# Design review: a minibinder against a fungal O-methyltransferase

Target, a fungal O-methyltransferase or one domain of it: MADIASLDRHLASLQASPTTIDLLRDLHTQALTEPPYVSTDNQPASVALDRFVALEPDKCALVYLLLRAAGARYVVEAGTSFGVSTIWLALAVGQNAGLQNSDGIVIATENEPTKASRAREHWKRAGRDVEKWIRLKEGDLRETLKTDVPEQIDFLLLDIWSALALPTLKVIKTRLKPGALIVADNVVSSKDGYADLIAYLDDPRNRFKTTTAPYSGGLLVAVYTGN

Starting binder, 88 residues: NEFFELLQMISEVLYEGEPLNLKELKDLRDLLIEKAKELDKENDDDDDDEEKKAEKKAYYKDFFFFLSILNRHIREEERRRRERRRRR

Here is the predicted structure of the unmutated complex.
Amino acid sequence: MADIASLDRHLASLQASPTTIDLLRDLHTQALTEPPYVSTDNQPASVALDRFVALEPDKCALVYLLLRAAGARYVVEAGTSFGVSTIWLALAVGQNAGLQNSDGIVIATENEPTKASRAREHWKRAGRDVEKWIRLKEGDLRETLKTDVPEQIDFLLLDIWSALALPTLKVIKTRLKPGALIVADNVVSSKDGYADLIAYLDDPRNRFKTTTAPYSGGLLVAVYTGN
Amino acid sequence: NEFFELLQMISEVLYEGEPLNLKELKDLRDLLIEKAKELDKENDDDDDDEEKKAEKKAYYKDFFFFLSILNRHIREEERRRRERRRRR
């Protein structure tokens, strides 16, 4: 249920300046109105398939509220793309850090340098209240997340190719604090690629508890229990 | 699922195999694009329910992810070829 008609309802879940709300409305509108099919008869095929993709507003609103409720300050985003969901994460982290009089960080990840550049532009437009909380790691996240990541992670967003989900979790697993949240997008619609992640989370020896919320494509929510 | 197997093959070739030359990289990109075009033709149904729409969206998300990666590798290899020619 992530369409234009609902966009303002989901933005109302967000505590942010009017400037940041206007930016998010613009960015989510671009993603929601991107043509699903573009002819390549008179253009290079790569042009027709270079689409603006973002986590849907209803999922962003849920993730933002989960971070706020958990008081999360140390967040990893696997699959930053154009940096839209990152703005929601950074706002929550900044607000939690301010309330707790503490620090915080969103570790963003993106392998494609054009998308990374666009993401940085969006964060600059959002302002210092967003940009100061984000550290973007460019490259293959299976390598870049091995270093310079906080020792205790509160939250992991998995919004990447489904088969990279378990490898990504394993890179940071030893840094997850008990009570850490993991959210994975499209676990039903991409079930073949998520099969290994789901088996891992369902194994009681790995100490996770999960549920799948009925958002479009299935939104997995998991807690690392650490016991 | 033929599409997931293609993505797995591309991932293994790019990250676990020998470095690909420019022609091989472009061939993989073209294969990925042609597969996406075939699936677009097969799935052009306005009466799709919400589950089918979500599957199509997830499919395109994976497709764009790998297209971006292949294009990056292509650009890097083209740059390396230009640098080798200038040094020689």

The target site was a mixture of loops and helices. It offered aromatic and aliphatic surface at Y37, V53, W161 and L164, basic groups at R51 and R142, and acidic groups at E112, D159 and D185.

All structures and effects on binding came from a predictive model's assessment of the interface, and none was measured.

## 1. F4→L/K57→N

The first variant combined F4→L in binder helix 1 with K57→N in helix 3, and it ranked worse than the start. It gave up an aromatic ring and a positive charge. Neither design could be placed reliably on the target, so contacts offered no explanation, and the start remained the incumbent.

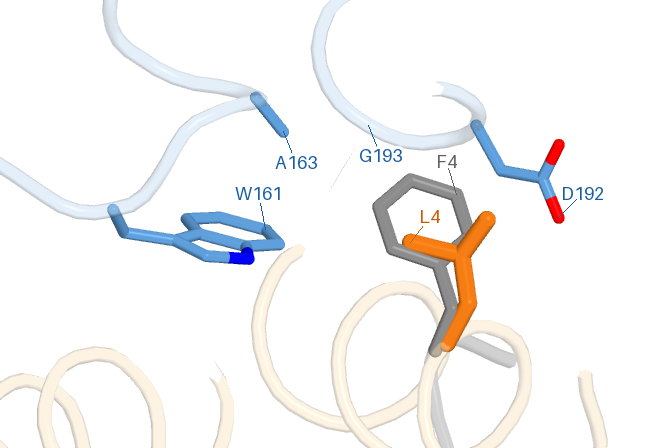
F4→L near target W161, A163, D192 and G193, with the old side chain gray, the new one orange and target residues blue. These views use one predicted model apiece and draw its polar contacts as dashes; the text goes by what most predictions agree on, which may be fewer bonds.

## 2. S11→Y

With S11→Y in helix 1, predicted affinity rose sharply. The binder now had a defined pose, in which the tyrosine lay against target W161 and L164 and hydrogen-bonded to R142. A large ring probably covered hydrophobic surface that serine was too small to reach. This variant became the incumbent.

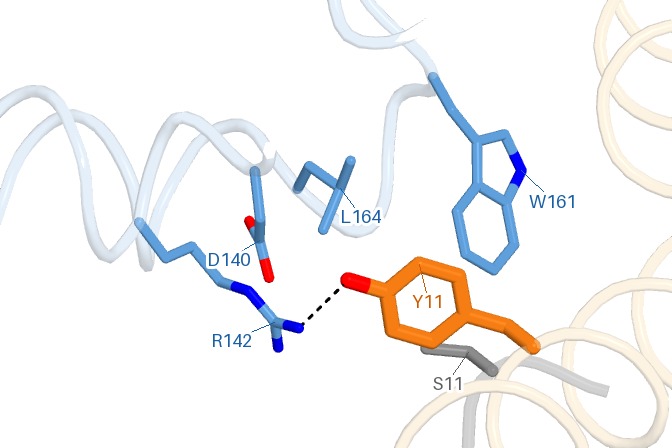
S11→Y with target D140, R142, W161 and L164.

## 3. Q8→F

Q8→F, also in helix 1, made predicted binding much weaker. Glutamine and phenylalanine both rested on target W161, leaving the drop unexplained by contacts. Simply putting another aromatic ring beside that tryptophan did not help.

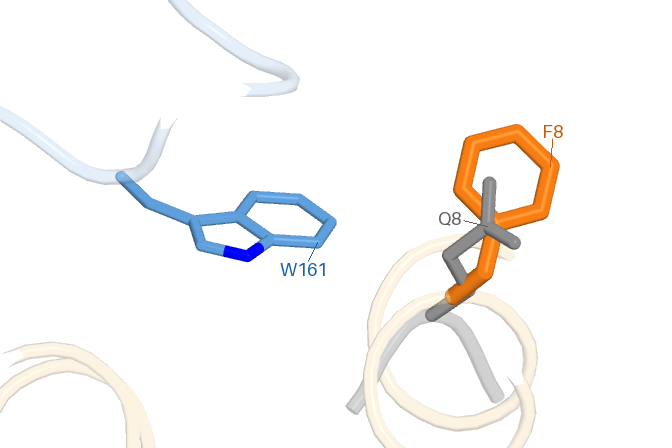
Q8→F beside target W161.

## 4. E55→R/F64→I

The helix 3 pair E55→R/F64→I was expected to enhance affinity and was carried forward. Binder position 55 touched target S189 with either charge. At position 64, phenylalanine had met target Y37 and R51, whereas isoleucine met R51 and V53.

Elsewhere, binder Y60 gained contact with target P36 and a hydrogen bond to the Y37 backbone, and binder N1 hydrogen-bonded to target D192. The smaller isoleucine may have let that part of the binder settle better, although this variant did not separate the replacements.

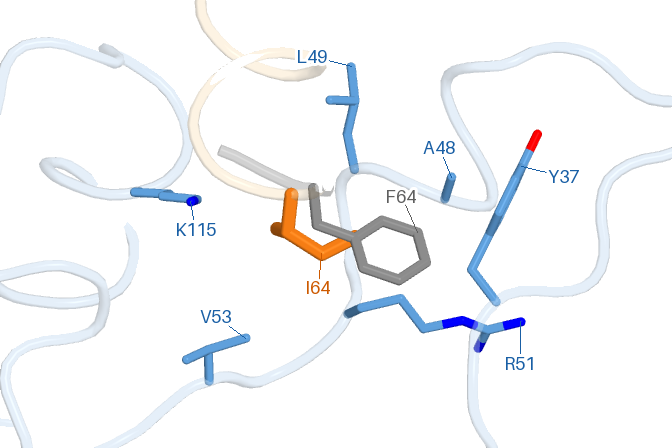
F64→I among target Y37, A48, L49, R51, V53 and K115.

## 5. I33→K/A36→L/I69→V

Combining I33→K/A36→L/I69→V left the design far less likely to bind, by the model, and its placement became uncertain. In the incumbent, I33 of helix 2 had only grazed target Y37 and S39, while binder A36 and I69 had no consistent target partner. Added charge or altered bulk might have disturbed the binder's helices, but no single replacement could be blamed.

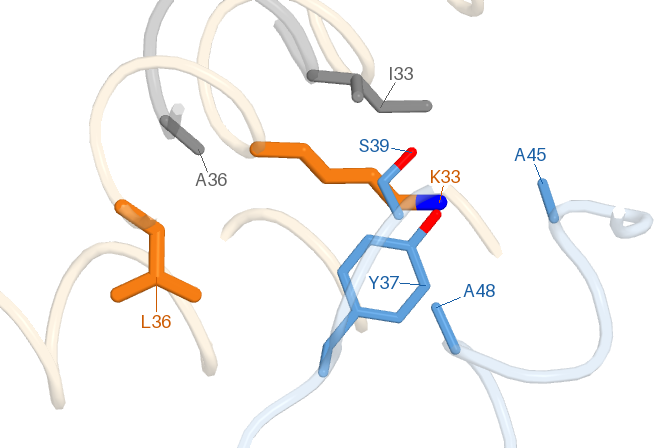
I33→K/A36→L, with the variant laid onto the earlier pose, near target Y37, S39, A45 and A48.

## 6. F66→V

F66→V in helix 3 caused a steep fall in predicted affinity. Valine still touched target W161, as phenylalanine had, but binder F4 lost its contact with target D192. In this sequence, shrinking the side chain may have changed how helix 1 sat. The incumbent kept its phenylalanine.

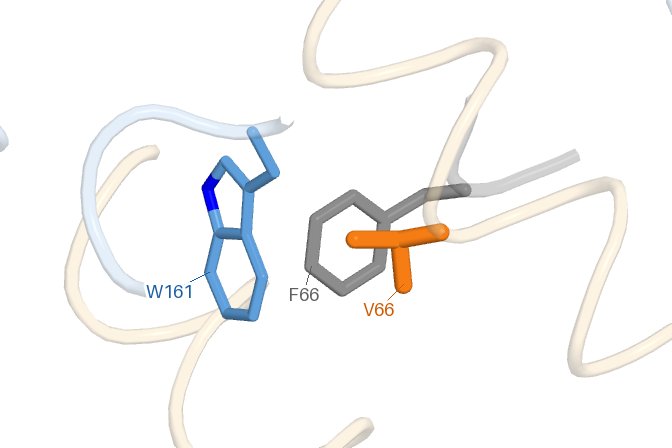
F66→V beside target W161.

## 7. L7→V/Y11→F

The helix 1 variant L7→V/Y11→F ranked far worse and had no dependable pose. Binder L7 had leaned on target W161, while binder Y11 had contacted R142, W161 and L164 and hydrogen-bonded to R142. The replacements shortened the first side chain and stripped the hydroxyl from the second. Either loss, or both, could have mattered.

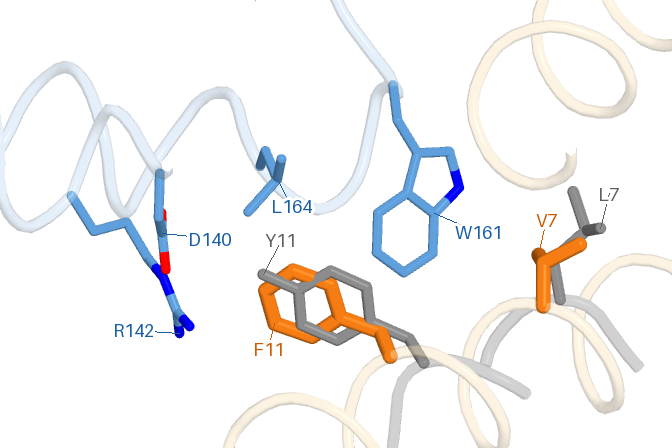
L7→V/Y11→F with target D140, R142, W161 and L164.

## 8. Q8→W/R72→S

For Q8→W/R72→S, predicted binding was weaker. Tryptophan kept the contact with target W161 and reached A163, and binder position 72 in helix 3 switched from target P113 to N111. Helix 2 gained contacts with target Y37 and A48, but binder N1, F4 and Y60 lost theirs with target D192, W161 and P36, respectively. The gains apparently did not repay the losses.

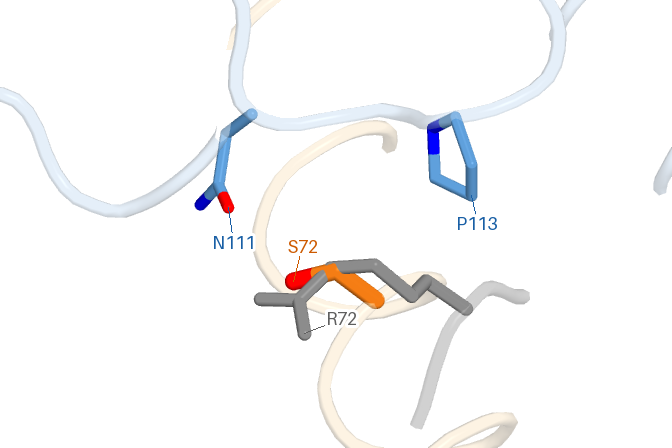
R72→S near target N111 and P113.

## 9. I10→M/L32→S/F65→Y

Predicted affinity rose with I10→M/L32→S/F65→Y, which became the incumbent. Binder positions 10 and 32 had no lasting target contact before or after. In helix 3, F65 had sat against target W161 and L164, and the tyrosine added I160.

The pose also shifted. Binder Y11 reached target A163, Y15 reached R142 and I33 reached Y37, while binder N1 lost its bond to target D192 and binder F4 left W161 and A163. Tyrosine 65 was a plausible contributor, being the only replacement at the interface, but it was not tested alone.

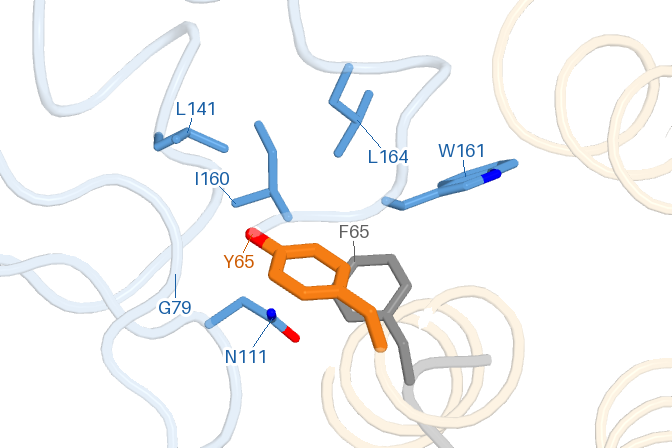
F65→Y among target G79, N111, L141, I160, W161 and L164.

## 10. D40→E/Y60→R/N71→R

Together, D40→E/Y60→R/N71→R were expected to reduce affinity. Glutamate preserved the aspartate's contacts with target P36 and Y37 and its salt bridge to R51. Binder N71 had touched target L49 and hydrogen-bonded to E112, and arginine instead formed salt bridges with D50 and E112.

Binder Y60, however, had lain against target Y37 and hydrogen-bonded to R51, and its replacement found no stable partner. Binder I33 and A36 also left Y37. Losing this packing probably outweighed the new charge pairs.

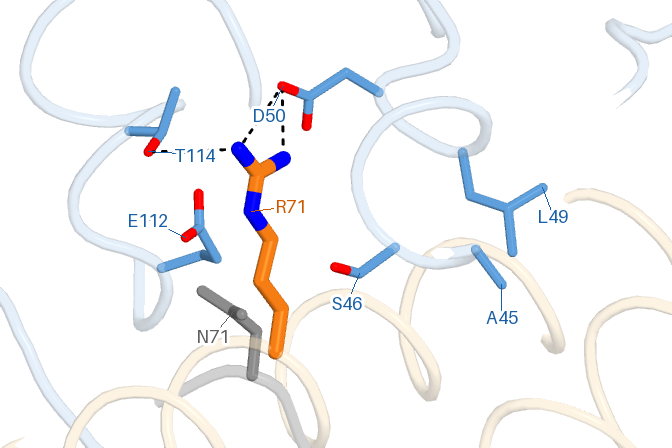
N71→R with target A45, S46, L49, D50, E112 and T114.

## 11. L7→Y/K57→R

L7→Y/K57→R ranked worse than the incumbent. Tyrosine stayed on target W161, and arginine lost the lysine's faint contact with target E56. Helix 1 made new contacts with target W161, L164 and P167, but binder I33, A36 and K37 all parted from target Y37. One side of the interface may have tightened at the other's expense.

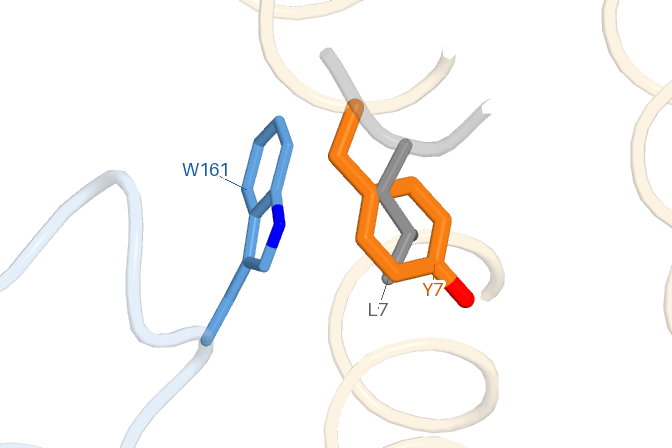
L7→Y beside target W161.

## 12. I64→F

Restoring the original residue through I64→F weakened predicted binding. The ring kept isoleucine's contacts with target R51 and V53 and added Y37 and A48. Yet binder I33 and K37 lost target Y37, and binder D40 lost P36. This single replacement suggested that a compact side chain at position 64 left room for helix 2 to meet the target loop.

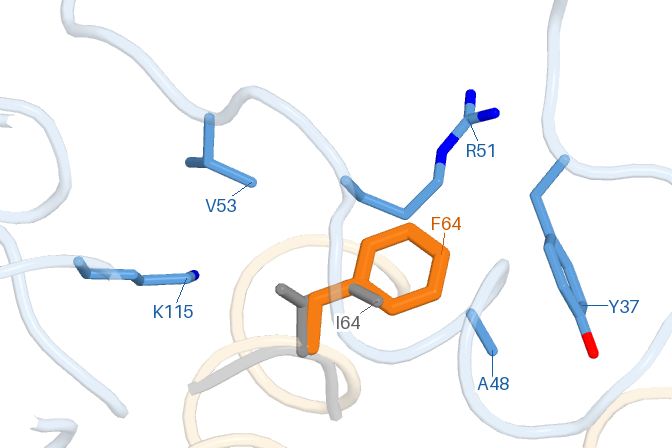
I64→F among target Y37, A48, R51, V53 and K115.

## 13. F66→Y

After F66→Y, the design was less likely to bind, by the model. Both rings contacted target W161. Binder Y15 and L67 gained target L164 and L49, respectively, but binder Y60 left target Y37 and binder I69 lost its backbone hydrogen bond to target N111. The added hydroxyl may have been accommodated only by nudging helix 3.

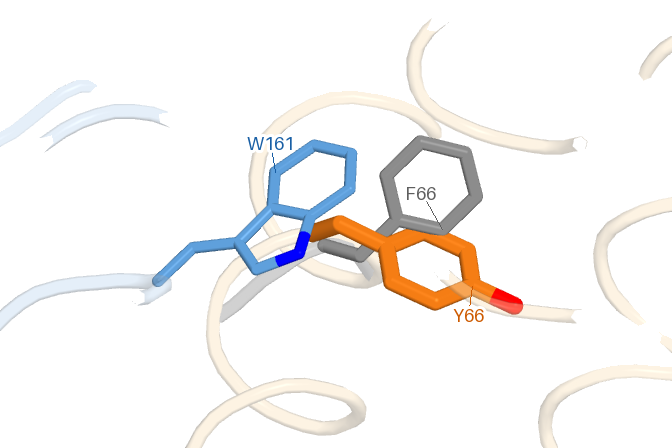
F66→Y beside target W161.

## 14. I33→L

I33→L in helix 2 lowered predicted affinity. Isoleucine had touched target Y37, whereas leucine touched A45. Binder A36 and Y60 lost Y37 too, and binder Y11 lost its hydrogen bond to target R142. Since the two side chains are equal in size, their branching probably affected the fit against the loop.

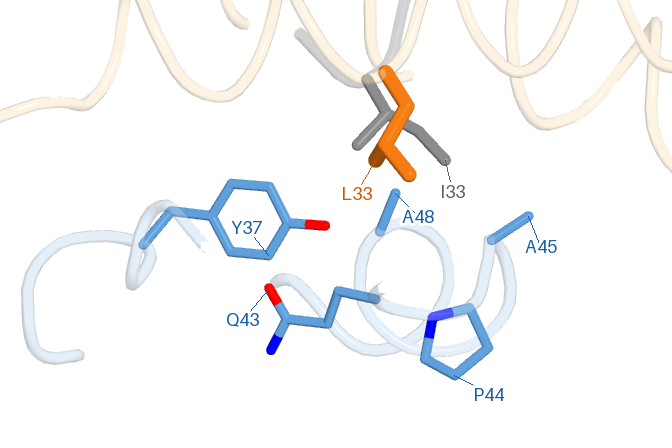
I33→L with target Y37, Q43, P44, A45 and A48.

## 15. F66→V

Made again on the current incumbent, F66→V strengthened predicted binding and was kept. Valine retained the contact with target W161, and binder M10, L14 and Y15 now joined it there, although binder Y11 lost its hydrogen bond to target R142.

The same replacement had ranked far worse in variant 6, before I10→M/L32→S/F65→Y and the accompanying shift in pose. Its effect therefore depended on that background, in which the smaller side chain perhaps allowed helix 1 to close around the tryptophan.

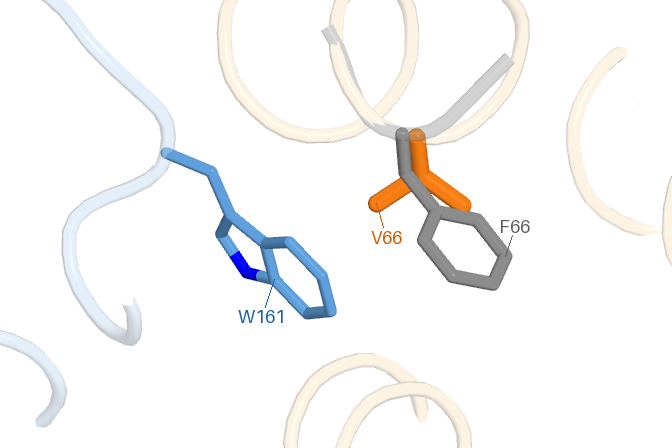
F66→V with target W161.

## 16. A58→L

A58→L in helix 3 was expected to reduce affinity greatly. Alanine had nestled against target N186 and S189, and with leucine the model could no longer settle on a pose. The likeliest reading was that this close approach left little space beyond a methyl group.

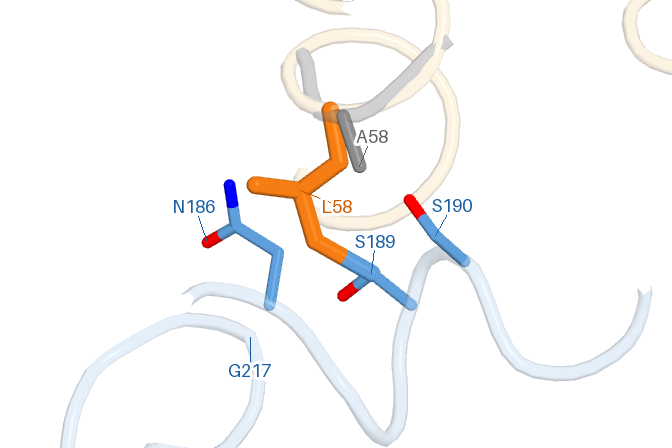
A58→L near target N186, S189, S190 and G217.

## 17. M10→W/Y60→V

With M10→W/Y60→V, predicted affinity fell markedly. Tryptophan touched target W161 as methionine had, but valine kept neither the tyrosine's packing on target Y37 nor its hydrogen bond to R51. Binder K37 lost target V38 and S39, and binder I69 lost its backbone bond to N111, while binder L67 gained L49. As in variant 10, removal of Y60 was a likely cause, but it was not isolated.

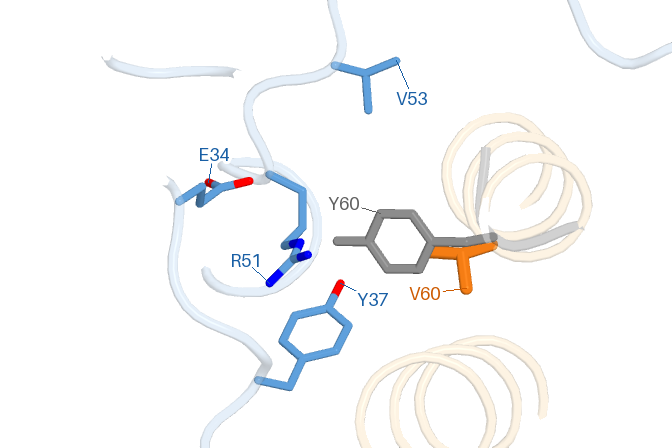
Y60→V with target E34, Y37, R51 and V53.

## 18. D62→M

The helix 3 replacement D62→M ranked far worse. Aspartate had rested on target W161 and hydrogen-bonded to both the backbone and side chain of S162. Methionine could not reproduce those bonds, and it lay against target A213 in a different pose. The carboxylate had probably helped fix the binder's position.

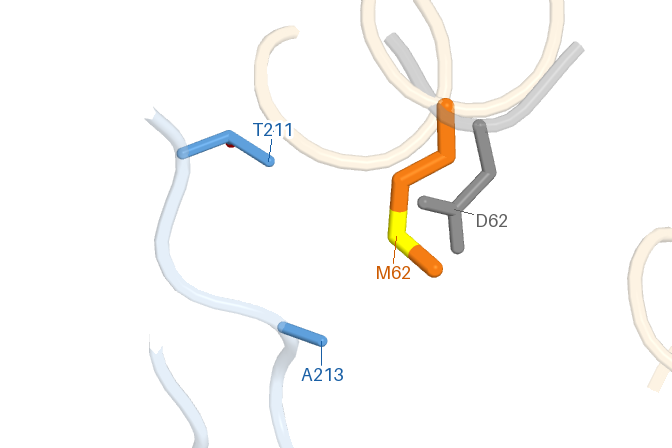
D62→M, with the old binder laid onto the new pose, near target T211 and A213.

## The resulting design

Variant 15 was the best overall. It carried I10→M/S11→Y/L32→S/E55→R/F64→I/F65→Y/F66→V, ranked far better than the start and had a confidently predicted interface.

Final sequence: NEFFELLQMMYEVLYEGEPLNLKELKDLRDLSIEKAKELDKENDDDDDDEEKKARKKAYYKDFIYVLSILNRHIREEERRRRERRRRR

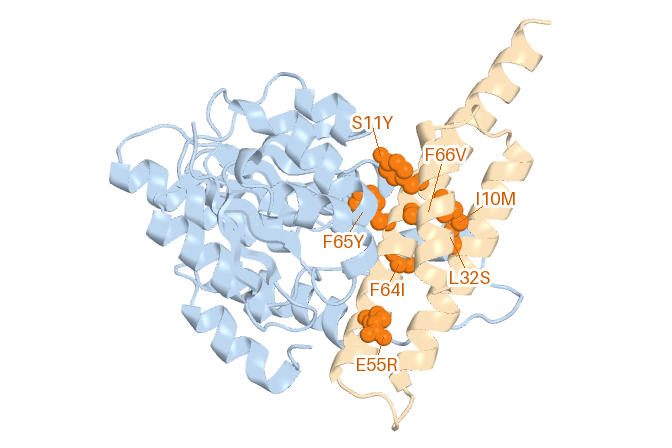
The whole final complex, with the target pale blue, the binder pale orange and side chains that differ from the start as orange spheres.

## What the target wanted

The predictions favored a hydrophobic enclosure for target W161, built from binder L7, M10, Y11, L14 and Y15 in helix 1 and Y65, V66 and I69 in helix 3. Tyrosine at position 11 gave the clearest single gain, although its hydrogen bond proved dispensable. Valine at 66 was preferred only in the later background.

Around target Y37 and R51, the model favored isoleucine at binder positions 33 and 64, alongside an acidic residue at 40 and, less certainly, tyrosine at 60. Helix 3 also did best with a small alanine at 58 and a hydrogen-bonding aspartate at 62. Binder K61 formed salt bridges with target D159 and D185, and binder R75 with target E112, but neither was varied.

The predictions argued against aromatic residues at binder position 8, extra bulk at 58 or 64, tyrosine at 66 and a hydrophobic replacement at 62. Variants that gained contacts elsewhere while pulling helix 2 or Y60 away from target Y37 consistently ranked worse.